The target, a cytochrome c domain-containing protein from Alcanivoracaceae: MLSALVLAACSDDSAPDTTATDKAAARDGAQLYKQYCVTCHGSGALGAPGVGKEHRLYWSHEVEEEGFDTLVQEAINGINSMPPRGGCFDCSDDEIRSTVIYMLQKSGAK

The starting design, a 69-residue minibinder: QSPRKQTEKLWSRGFKFFQNGVSKKELEKHIKDFEKFKKDNKGSKDQYVLRMIDFTALVIEAVIKKFNQ

The predicted pose of the binder on its target:
């Protein structure tokens, strides 16, 4: 572990393990947003609230009024014109949670 | 395929048409497939299937609106 001191500094880069298996196990929120959410949330289509810095006050208010956990649950269950999981029917709850976090971060909320 | 999987596929196909556009022929076929699914499942007690029918209808309305513009 320590020889690792010099060798570990070299092999201590931020890539903890192999990449392919980890990516297959879980998709990140940015990727899922691009694949499933941006068509509606990027343009406001189908009445979807937009995502982006110009929508910061909307999303900050939603977080304050409803709470983050409620927003995630609404995405999982579907609400208004948004289907369950935003149409990513095979996404895990944690993957949906990561996607909501990404949308809030992209909008500058909180 | 189970009704849950079939309704998810119908929604996803309509969404793809909304994203990418669709020919009149393909849109008419999609509407026909959806109407048959709706008829075959009108008595379903599965609320997921019934809700997904409503979601799919909304997407189809949006596709038709885009198509007519």

The site lay mostly on target loops. Binder helix 1 met target T39, itself in a helix, along with loop residues A45, P83, G87 and F89. Binder helix 3 ran along target S81 to P84, reached F89, and hydrogen-bonded to the backbone of N77 and G78. All structures and binding effects here were predicted by computation, not measured in a laboratory. Each variant was compared with the parent sequence, meaning the best design at that point.

The first mutation, F to H at position 15, was predicted to be harmless, though it brought no gain. Both rings rested against target T39 from helix 1, so the more polar histidine seemed able to stand in for phenylalanine. The parent sequence kept F15.

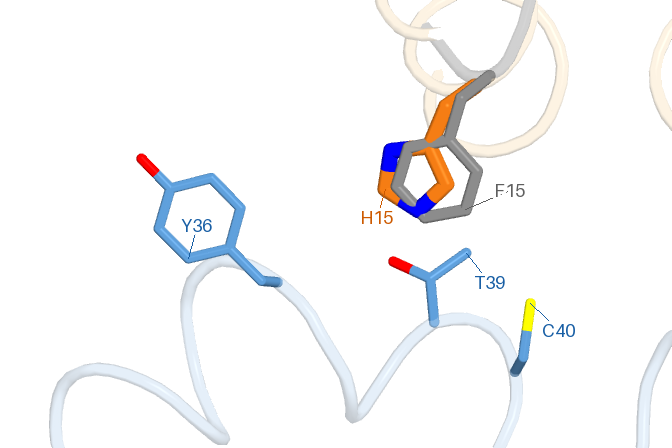
F to H at binder position 15 near target Y36, T39 and C40, with the old side chain gray, the new one orange and target residues blue. The close-ups each come from a single predicted structure, whose polar contacts are dashed; the discussion ignores those that don't recur across predictions.

V to L at position 59 came out ahead in the prediction and was carried forward. This helix 3 residue only grazed target L46, before and after. The longer leucine may have improved local packing, but its contacts did not explain the gain.

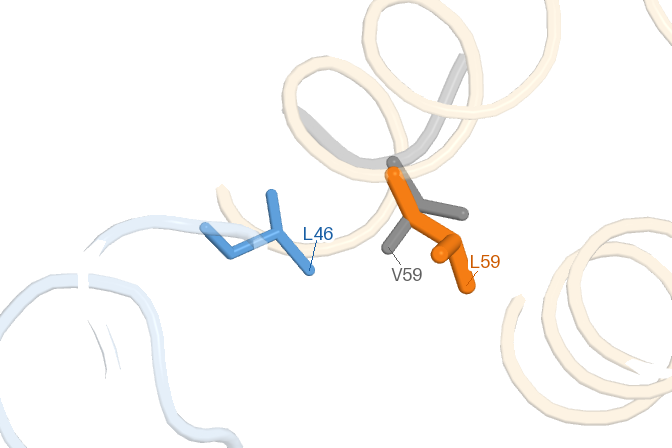
V to L at binder position 59, beside target L46.

A to I at position 62 was predicted to be very harmful. Alanine, on helix 3, already sat against target L46, and isoleucine reached nothing new. The space probably suited a methyl group better than a bulky, branched side chain.

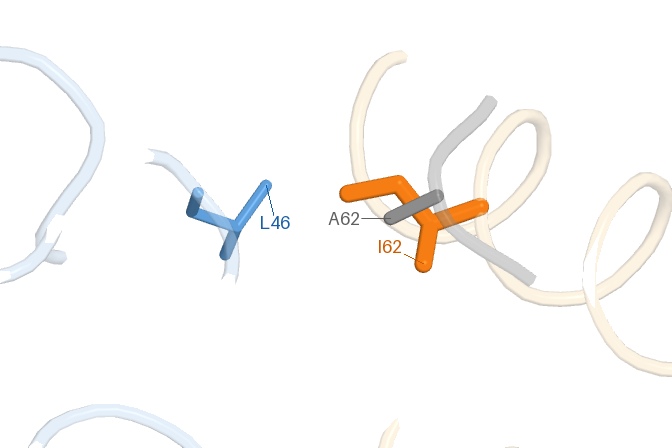
A to I at binder position 62, beside target L46.

With W to F at position 11, the variant fell far behind in the prediction. The smaller ring still met target P83, G87 and F89 from helix 1. Elsewhere, binder Q19 gained a hydrogen bond to the backbone of target Q35, while binder L58 and A62 lost touch with target S81 and L46, respectively. Tryptophan's broad ring may have helped seat the binder as a whole.

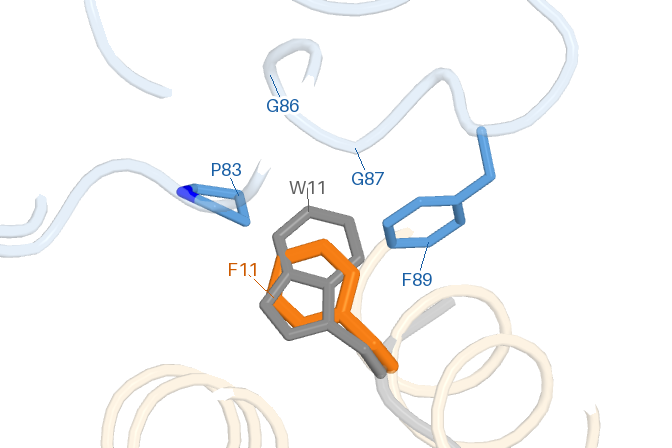
W to F at binder position 11, with target P83, G86, G87 and F89.

S to K at position 12 was predicted to be harmful. Serine, on helix 1, had only brushed target G87 and F89, whereas lysine lay against F89. The closer contact perhaps came at the cost of crowding, or of placing a charge beside a nonpolar surface.

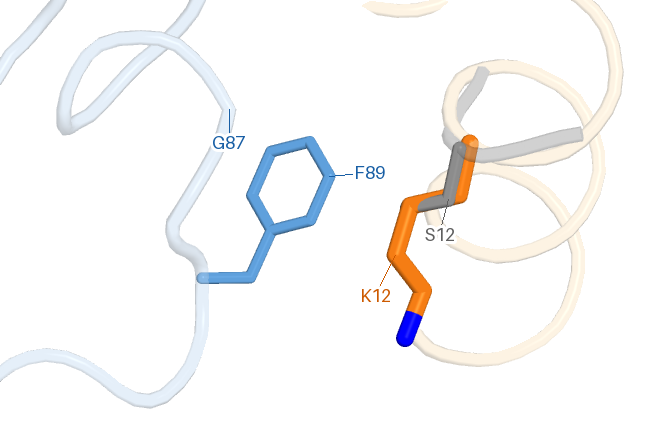
S to K at binder position 12, near target G87 and F89.

Changing E to V at position 8 put the variant far behind in the prediction. Both side chains touched target F89, so the contacts left the loss unexplained. One possibility was that valine, a poorer helix former, suited helix 1 less well.

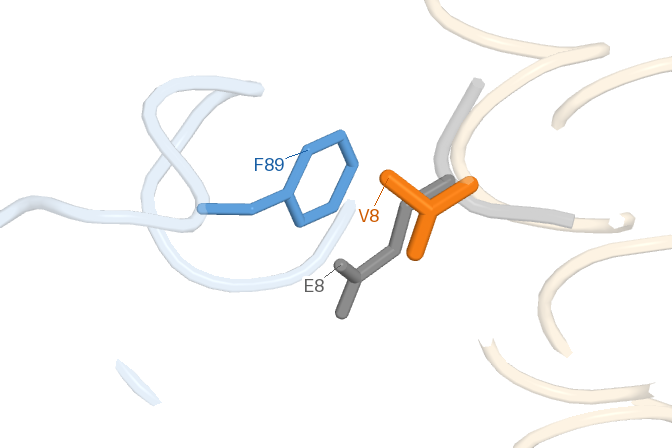
E to V at binder position 8, beside target F89.

Y to N at position 48 came out behind in the prediction. The tyrosine on helix 3 had rested on target P84, which asparagine hardly reached. Aromatic rings pair well with proline rings, and a short amide probably could not supply the same surface.

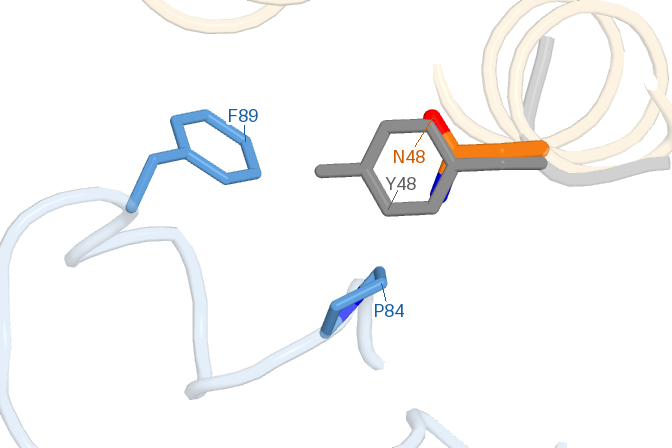
Y to N at binder position 48, with target P84 and F89.

F to N at position 18 was predicted to be strongly harmful. Phenylalanine had covered target T39 and A45 from helix 1, while asparagine only skimmed T39. Neighbouring binder Q19 also stopped packing against that threonine. A small polar residue apparently left this patch poorly filled.

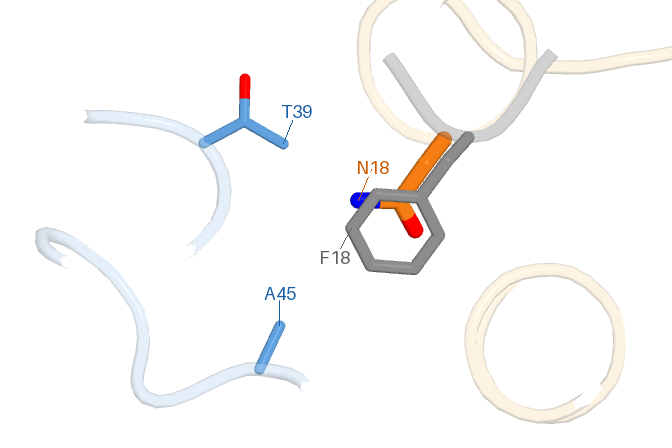
F to N at binder position 18, with target T39 and A45.

For E to A at position 8, the predicted harm was large, although contact with target F89 remained. Alanine favors helices, so poor helix formation could not account for both this result and the valine one. Glutamate's length or charge was the likelier requirement.

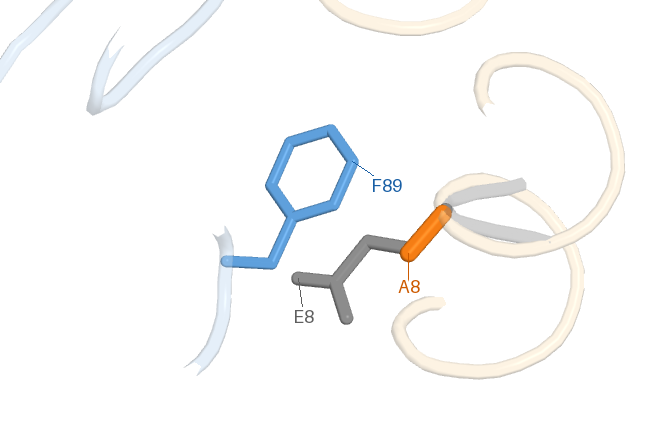
E to A at binder position 8, beside target F89.

Y to V at position 48 came out far behind in the prediction. The contact with target P84 disappeared, and valine found no lasting partner on the target. A nonpolar side chain seemed of little use here when it was too short to reach.

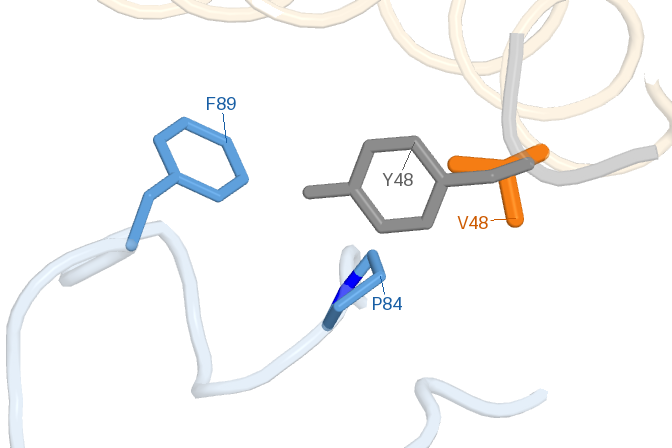
Y to V at binder position 48, with target P84 and F89.

A to M at position 62 was predicted to be harmful. Methionine touched target A45 as well as L46, and binder Q19 gained a hydrogen bond to the backbone of target Q35. Added contacts therefore did not guarantee improvement. Flexible methionine may have fitted a tight space more easily than isoleucine, yet less well than alanine.

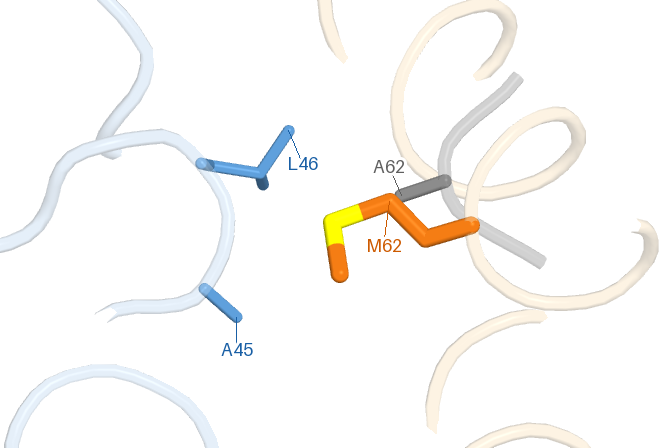
A to M at binder position 62, with target A45 and L46.

The variant with Y to L at position 48 finished far behind in the prediction. Leucine made only glancing contact with target P84. Together with asparagine and valine, it suggested that tyrosine's reach and flat ring mattered more than hydrophobicity alone.

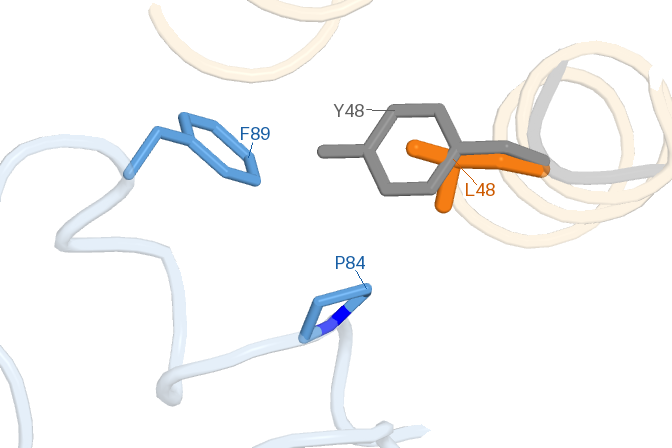
Y to L at binder position 48, with target P84 and F89.

F to M at position 55 was predicted to be harmful. From helix 3, phenylalanine had spanned target S81, M82, P83 and P84. Methionine lost S81 and kept the rest, suggesting that a broad ring covered this loop better than a narrow, flexible chain.

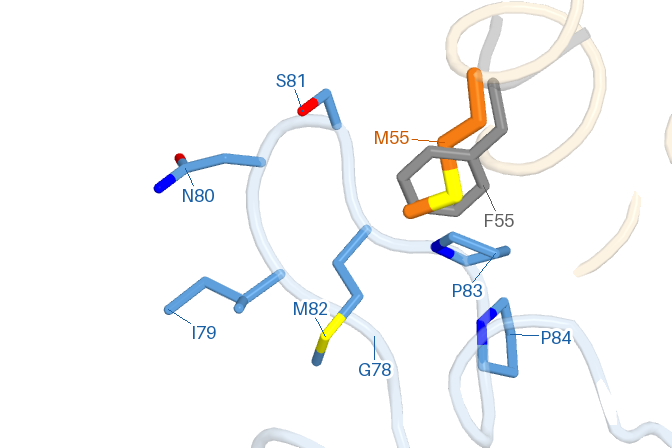
F to M at binder position 55, along target G78 to P84.

F to L at position 18 was predicted to be helpful, and it joined L59 in the parent sequence. Leucine stayed against target T39 but gave up A45, so the contacts alone did not explain the gain. Given the asparagine result, the position seemed to need nonpolar bulk, with leucine perhaps fitting more comfortably than a ring.

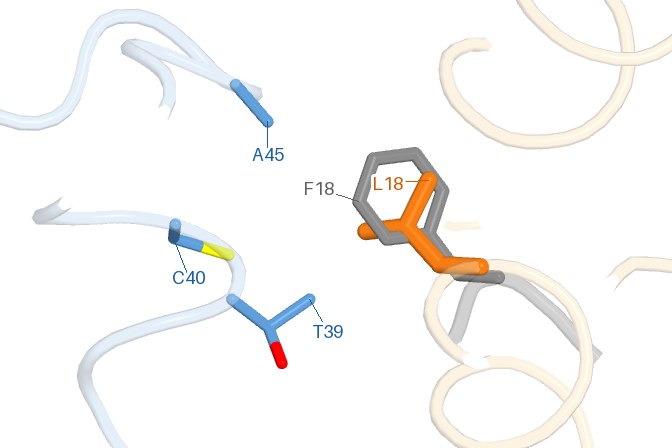
F to L at binder position 18, with target T39, C40 and A45.

F to H at position 15, now made alongside L18 and L59, came out ahead in the prediction and was kept. In this parent sequence, F15 touched target Y36 as well as T39. Histidine preserved that packing and added hydrogen bonds to T39 and the Y36 backbone. These apparently outweighed the hydrogen bonds lost from binder Q19 to target T39 and from binder R51 to the target G78 backbone. The same mutation had earlier been neutral, so its value seemed to depend on the surrounding sequence, plausibly on L18 a helical turn away.

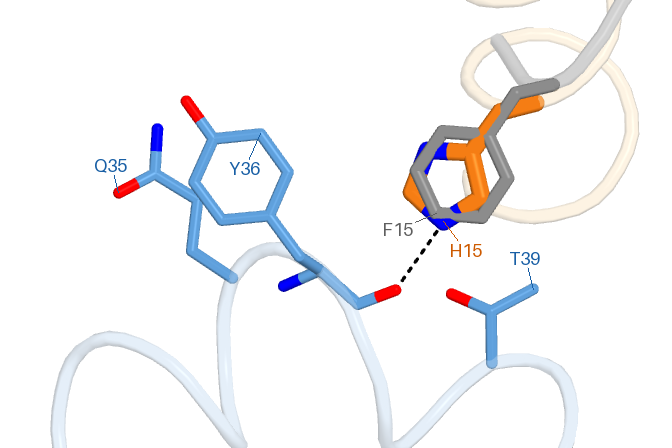
F to H at binder position 15, with target Q35, Y36 and T39.

L to K at position 58 came out level in the prediction and was not adopted. Lysine kept this helix 3 position against target S81, and binder R51 regained its hydrogen bond to the target G78 backbone. Lysine's hydrocarbon stem may have substituted for leucine.

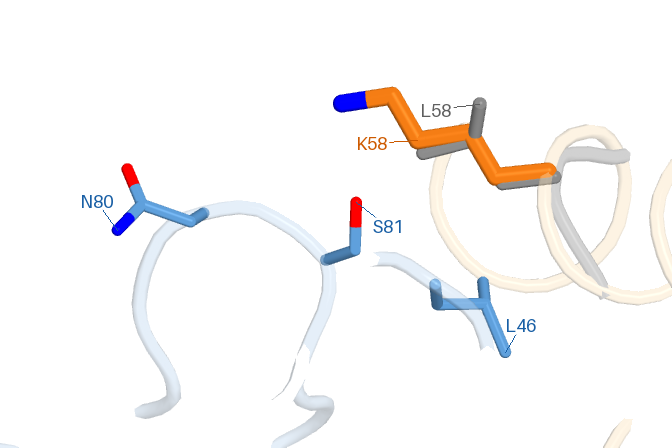
L to K at binder position 58, with target L46, N80 and S81.

K to E at position 25 was predicted to be harmless but no improvement, and K25 stayed. Neither residue made a persistent target contact from helix 2, which probably explained why reversing the charge mattered so little.

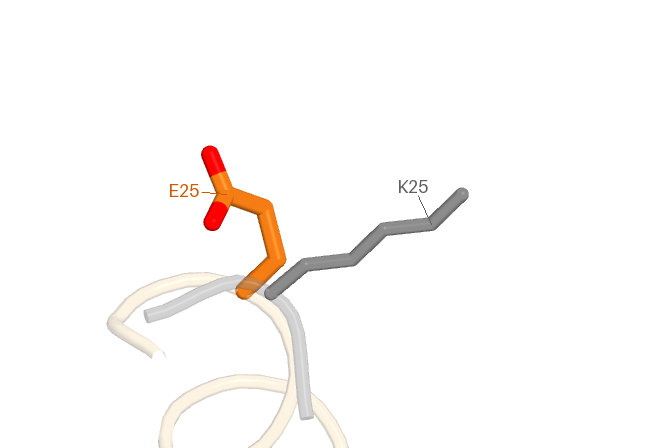
K to E at binder position 25, with no target residue close enough to draw.

The best design combined V to L at position 59, F to L at position 18 and F to H at position 15. It came out far ahead of the starting design in the prediction, with a confidently modelled interface.

Its sequence: QSPRKQTEKLWSRGHKFLQNGVSKKELEKHIKDFEKFKKDNKGSKDQYVLRMIDFTALLIEAVIKKFNQ

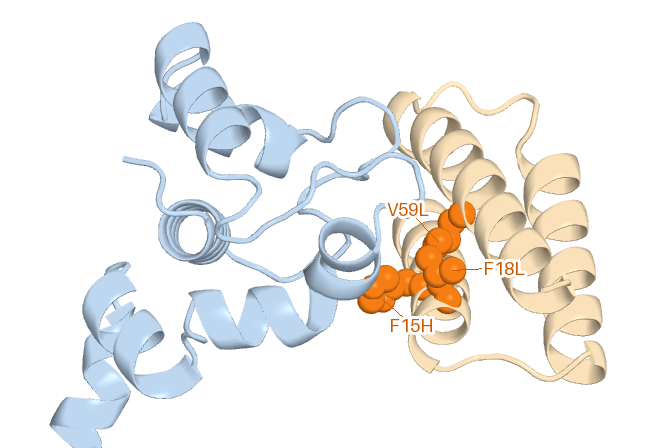
The final complex, with the target pale blue, the binder pale orange and the side chains that differ from the start as orange spheres.

Against this target, the predictions favored large aromatic side chains on the loop containing P83 and P84. Binder W11 covered target P83, G87 and F89, binder Y48 met P84, and binder F55 spanned S81 to P84. Beside target F89, they preferred glutamate to valine or alanine at binder position 8. Binder R51 and M52 also belonged to the interface but were never varied. Around target T39, the favored pairing was a nonpolar leucine at binder position 18 with a hydrogen-bonding histidine at 15. Near target L46, it was leucine at binder position 59 with a small alanine at 62. Binder position 58 tolerated lysine, and position 25 tolerated a charge reversal. The changes to avoid, according to the predictions, were shrinking the aromatics at 11, 48 or 55, shortening residue 8, placing lysine at 12 or asparagine at 18, and adding bulk at 62.